# Variants of a minibinder against a Parcubacteria nucleotidyl transferase domain protein

The target was the polymerase nucleotidyl transferase domain-containing protein from the Parcubacteria group.

Target sequence: MSIDLETIKRKIAENKEYLLKTYGVEEIGVFGSFARGDQNAESDIDISVELNHDKVPVGLFEFAGMQFYLEDLLGRKVDLVTKTGIKPMIKDRILSQLVIV

Starting binder sequence: MSEEEAVRRVLELARRLEEGRITAGERRELEELVRGIAAEKGDHVLFELMKRAIRHPGKNPGLVRYMVDTFEAKLRELEAQ

All structures and binding outcomes described here were predicted by computation, not measured.

## Helices 3 and 4 around target Leu60

The first mutation, Tyr66 to Ile in binder helix 4, ranked far lower than the starting design. The tyrosine had rested against target Leu51, Leu60, Phe63 and Thr82 and formed a hydrogen bond with the backbone of target Val58. The mutant could not be placed reliably on the target, so its contacts were unknown. A short, branched isoleucine probably could not span the same surface.

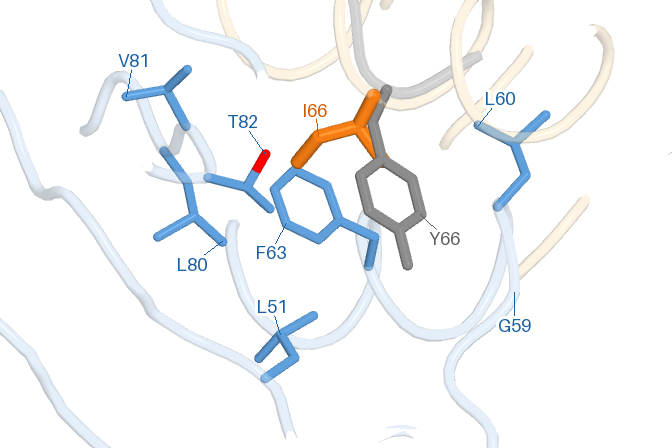
Tyr66 to Ile, overlaid on the earlier design's pose, with the old side chain in gray, the new one in orange and target residues, including Leu51, Leu60, Phe63 and Thr82, in blue. Each close-up shows one of several predicted models, with close polar atoms joined by dashes; the text goes by what most predictions agree on, which may be fewer bonds.

Met50 to Ile, in binder helix 3, scored far above the starting design. Methionine had touched target Leu60 and Phe61; isoleucine kept both and added target Ala64, while binder Tyr66 gained packing against target Val58. The more rigid, branched side chain may have fitted this hydrophobic helical face more snugly. The mutant became the best design so far.

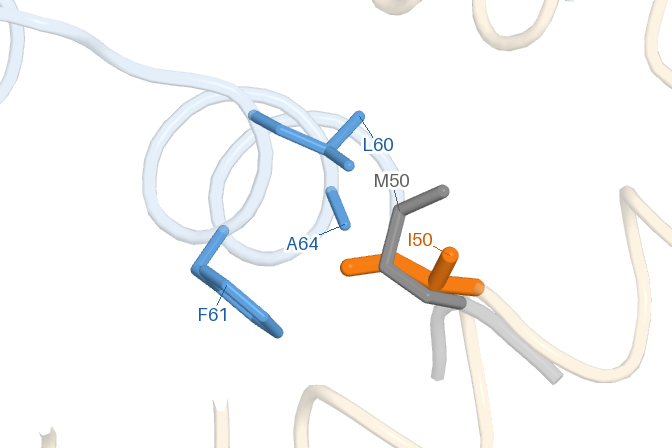
Met50 to Ile beside target Leu60, Phe61 and Ala64.

With Ile50 in place, Tyr66 to Leu was predicted to be very harmful. The aromatic side chain had contacted target Leu51, Val58, Gly59, Leu60, Phe63 and Thr82, and no dependable model of the complex emerged with leucine. As with isoleucine, the result suggested that hydrophobicity alone was insufficient here.

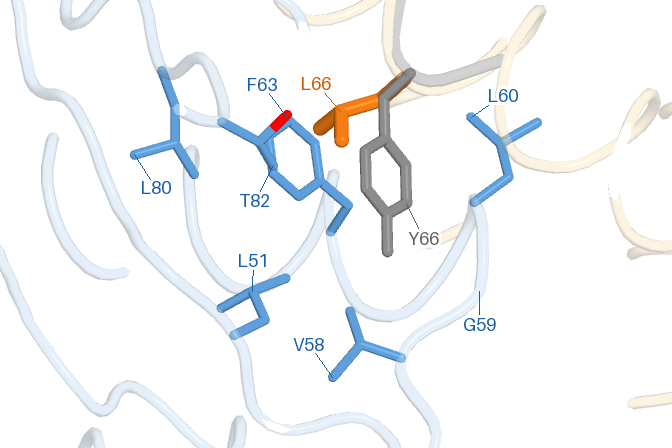
Tyr66 to Leu, superimposed on the earlier design's pose, with target Leu51, Val58, Leu60, Phe63 and Thr82.

Tyr66 to Gln ranked lower than the best design so far. Of the tyrosine's partners, glutamine retained only target Phe63, and the backbone hydrogen bond disappeared. Elsewhere, binder Leu46 reached target Ala64, binder Leu63 met target Gln67, and binder Thr70 hydrogen-bonded to the backbone of target Leu60. Binder Val34 lost target Phe61, and binder Asn60 lost its bond to target Gln67. This rearrangement apparently did not make up for the missing ring.

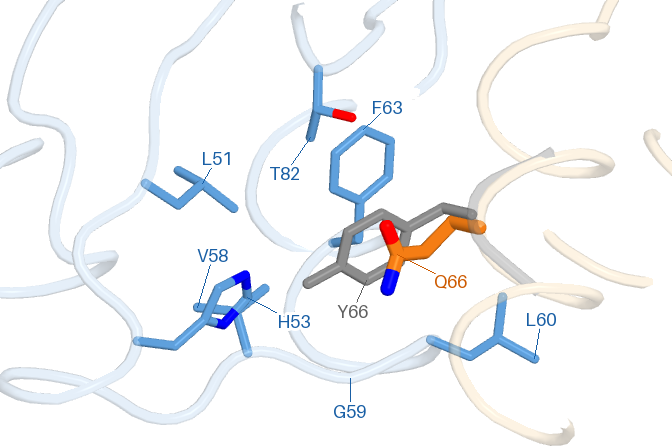
Tyr66 to Gln among target residues including Leu51, His53, Val58 and Phe63.

## Helix 4 along the target strands and loop

For Gly62 to Met, near the start of binder helix 4, the predicted effect was strongly negative. Glycine had made a backbone hydrogen bond to Asp79 in a target strand, and the mutant's binding arrangement was uncertain. Such a close backbone approach probably left no room for a long side chain.

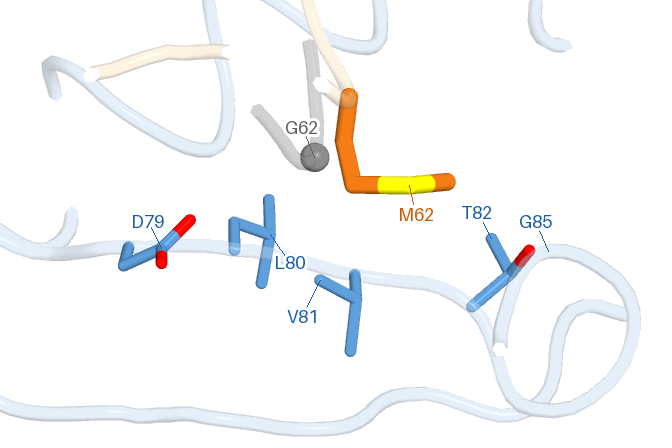
Gly62 to Met with target Asp79, Leu80, Val81, Thr82 and Gly85.

The Tyr66 to His mutant scored far below the best design so far. Histidine preserved the hydrogen bond to the target Val58 backbone but packed only against target Phe63. That bond thus seemed insufficient without the broad packing of tyrosine. The contacts did not explain why glutamine had been less damaging than the other replacements.

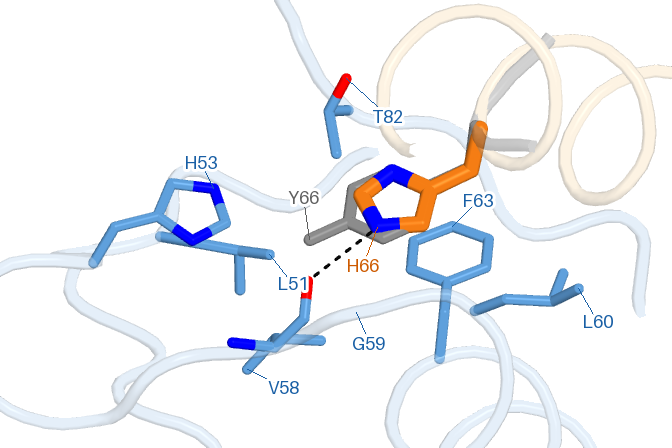
Tyr66 to His near target Leu51, His53, Val58, Leu60 and Phe63.

## The hydrophobic face and its polar rim

Ile50 to Leu was predicted to be harmful. Leucine touched the same target residues, Leu60, Phe61 and Ala64, but binder Tyr66 lost its packing against target Val58, and binder Arg52 lay near the similarly charged target Lys77. Both features had also accompanied methionine, suggesting that isoleucine's branch next to the backbone seated the binder more favorably.

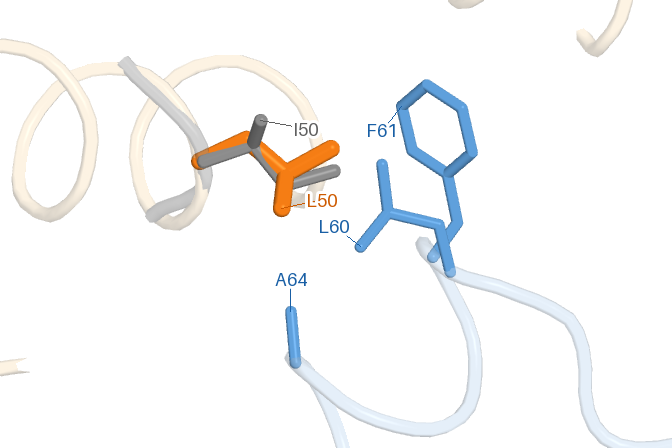
Ile50 to Leu facing target Leu60, Phe61 and Ala64.

In binder helix 4, Asp69 to Asn ranked lower than the best design so far. Both side chains only grazed target Gly85, and binder Arg65 gained a hydrogen bond to that residue's backbone. The mutation removed a negative charge, but the contacts offered no clear reason for the decline.

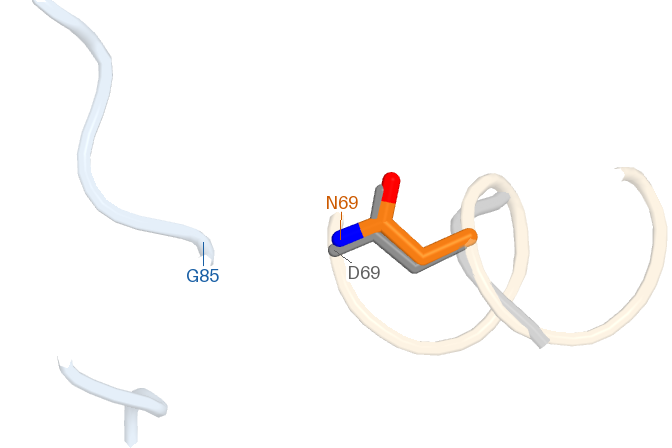
Asp69 to Asn next to target Gly85.

Lys41 to Gln, in binder helix 2, was predicted to be harmless, ranking about level with the best design so far. Glutamine still lay against target Phe61 but lacked the salt bridge to target Glu62, so an ion pair from this position appeared dispensable. Lys41 was retained.

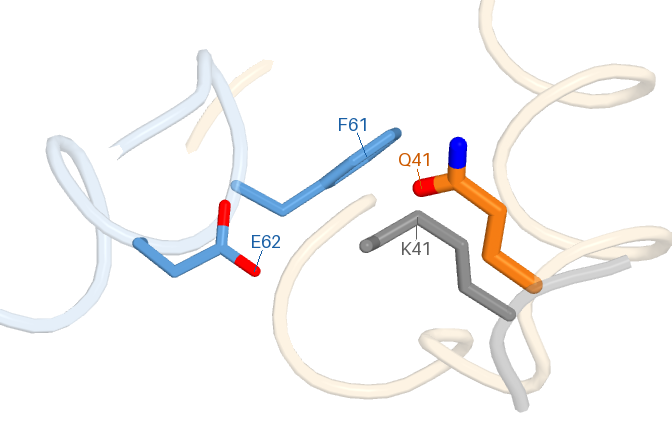
Lys41 to Gln alongside target Phe61 and Glu62.

The predicted effect of Asn60 to Gln, in the binder loop before helix 4, was roughly neutral. Asparagine had hydrogen-bonded to target Gln67 and Lys77, whereas the longer amide bonded only to Gln67. Target Lys77 also lost its backbone hydrogen bond with binder Lys59 and came near the positive charge of binder Arg52, while binder Thr70 gained contact with target Gly59. This polar network seemed to tolerate some reshuffling, and the mutation was not carried forward.

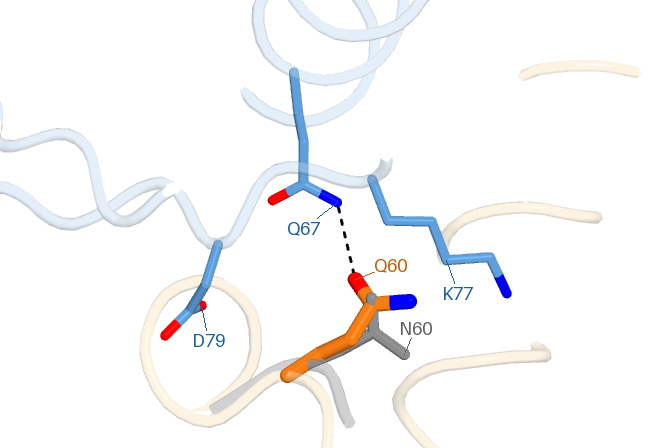
Asn60 to Gln with target Gln67, Lys77 and Asp79.

## Helix 4 opposite the target helix

Phe71 to Asp, in binder helix 4, scored below the best design so far. Phenylalanine had made only marginal contact with target Leu60, and aspartate had no consistent target partner. Exchanging a large hydrophobic group for a charge may have disturbed the binder's own packing, although the interface contacts could not establish this.

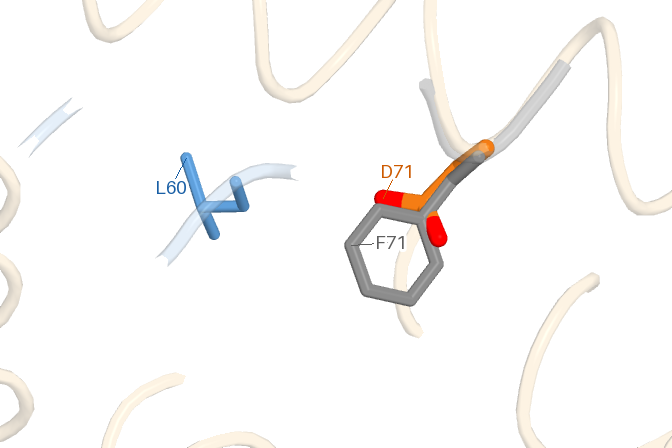
Phe71 to Asp and target Leu60.

Leu63 to Ala, in the same binder helix, had a large negative predicted effect. Leucine had nestled against target Phe63 and Ala64, whereas alanine merely brushed target Leu60, Phe63, Gln67 and Leu80. Binder Arg52 also approached the like charge of target Lys77. A lone methyl group probably left this largely hydrophobic site underfilled.

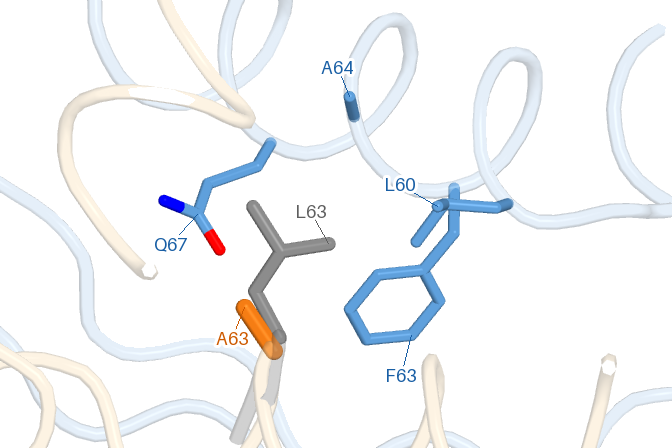
Leu63 to Ala amid target Leu60, Phe63, Ala64 and Gln67.

The Leu63 to Tyr mutant ranked lower than the best design so far. Tyrosine maintained contact with target Phe63 and Ala64 and added both packing with target Leu60 and a hydrogen bond to its backbone. However, binder Val34 lost target Phe61, binder Ile50 lost target Ala64, and binder Asn60 no longer bonded to target Gln67. The bulky ring may have filled the site at its neighbors' expense, making the intermediate size of leucine the better fit.

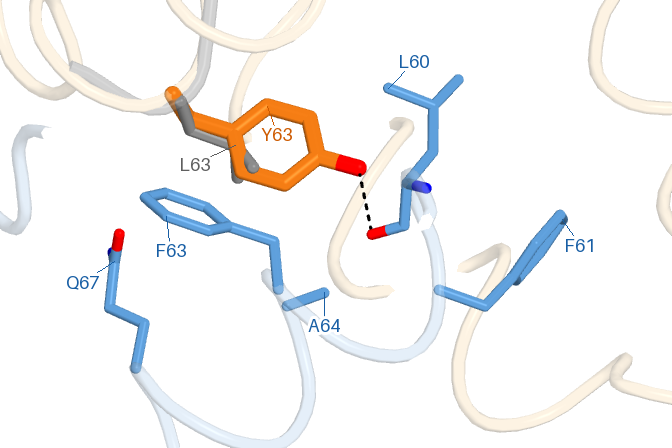
Leu63 to Tyr with target Leu60, Phe61, Phe63, Ala64 and Gln67.

## Helix 3 and its flanking loops

Leu49 to Val, in binder helix 3, was predicted to be helpful. Valine contacted target Ala64 and Phe68, just as leucine had. Binder Leu46 gained target Gly65 and binder Thr70 gained target Gly59, although the hydrogen bond between binder Asn60 and target Gln67 was lost. The shorter side chain may have let the helices settle closer to the target. Val49 joined Ile50 in the best design so far.

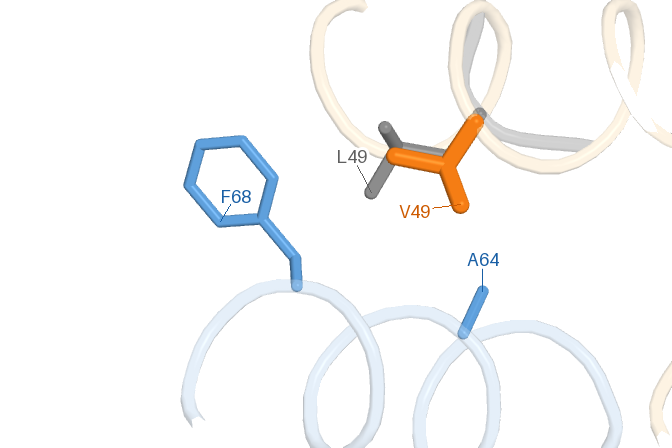
Leu49 to Val opposite target Ala64 and Phe68.

On that background, Asp43 to Lys, in the loop between binder helices 2 and 3, ranked higher. Aspartate had scarcely reached target Phe61; lysine lay against the ring and formed a salt bridge with target Glu62. Its hydrocarbon stem and positive tip plausibly suited these adjacent aromatic and acidic residues. Binder Asn60 regained its bond to target Gln67. In exchange, binder Lys41 gave up its own bridge to target Glu62, binder Leu46 lost target Gly65, and binder Arg52 drew near target Lys77. Lys43 was carried forward.

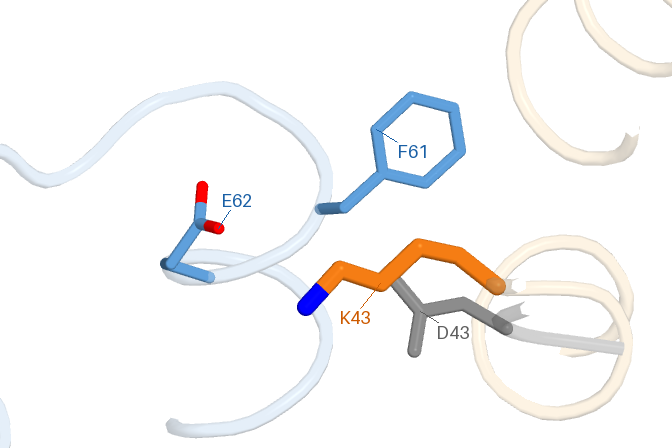
Asp43 to Lys beside target Phe61 and Glu62.

Val49 to Ala scored below the best design so far. Valine had packed against target Ala64 and Phe68, but alanine lost Phe68 and kept only a glancing contact with Ala64. Shortening this side chain seemed useful only while it still reached both residues.

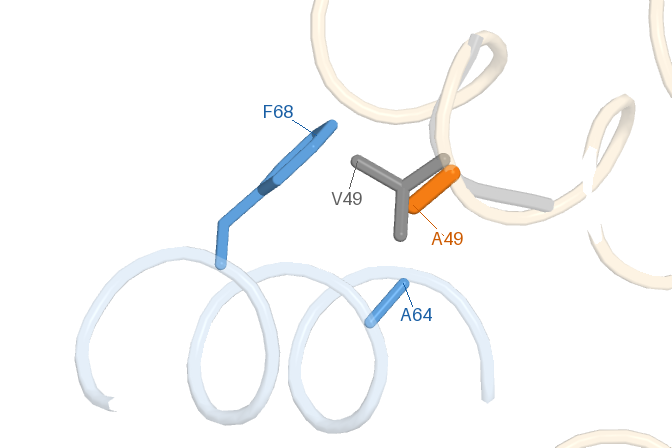
Val49 to Ala with target Ala64 and Phe68.

Asn60 to Thr left the ranking essentially unchanged. Threonine lacked the hydrogen bonds to target Gln67 and Lys77 and only skimmed target Gln67, Val78 and Asp79. Binder Lys59 lost its backbone bond with target Lys77, while binder Leu63 gained packing against target Phe63. Like the glutamine mutant, this suggested that the loop's hydrogen bonds contributed little or were readily offset. Asn60 was kept.

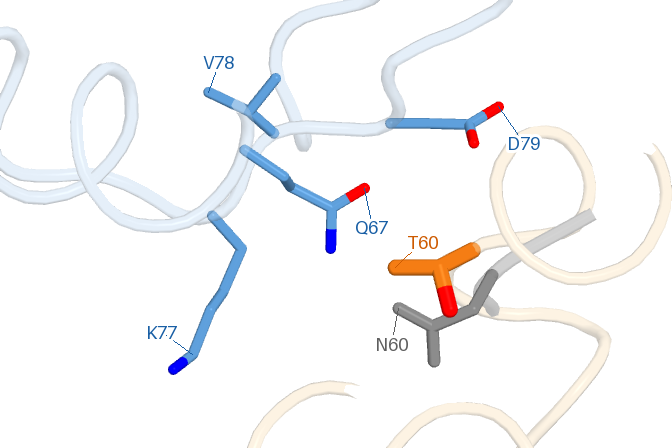
Asn60 to Thr near target Gln67, Lys77, Val78 and Asp79.

## The whole interface

The best design overall combined Met50 to Ile, Leu49 to Val and Asp43 to Lys. It ranked far higher than the starting design, and its interface was predicted with confidence.

Final binder sequence: MSEEEAVRRVLELARRLEEGRITAGERRELEELVRGIAAEKGKHVLFEVIKRAIRHPGKNPGLVRYMVDTFEAKLRELEAQ

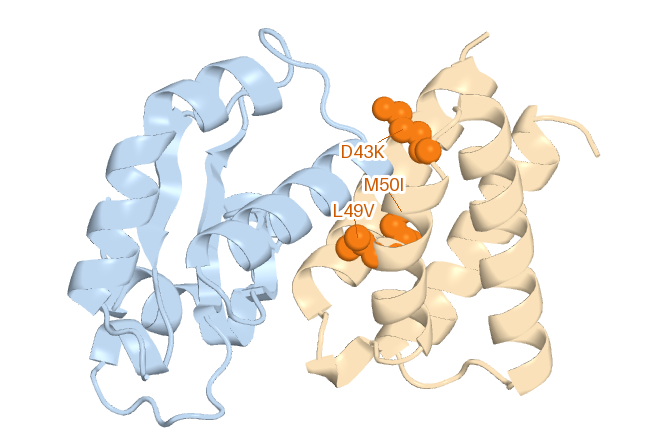
The final complex, with the target in pale blue, the binder in pale orange and the side chains that differ from the start as orange spheres.

The predictions favored a binder that closely covered the hydrophobic helical face formed by target Leu60, Phe61, Phe63, Ala64 and Phe68. Among the residues tried, this meant isoleucine at binder position 50, a compact valine at 49 and a medium-sized leucine at 63. Binder Tyr66, which combined broad packing with a hydrogen bond to the target backbone, outranked every replacement, and binder Gly62 appeared to allow a close approach to target Asp79. Binder Val34, Ile37, Ala38 and Leu46 surrounded target Phe61 in the model but were not varied. At the rim, lysine was favored at binder position 43, where it reached both target Phe61 and Glu62, whereas binder positions 41 and 60 accepted the polar alternatives tested.

The predictions disfavored replacing binder Tyr66, placing a long side chain at binder position 62, trimming positions 49 or 63 to alanine, or enlarging position 63 to tyrosine. They also favored keeping binder Asp69 and Phe71, even though neither made much contact with the target.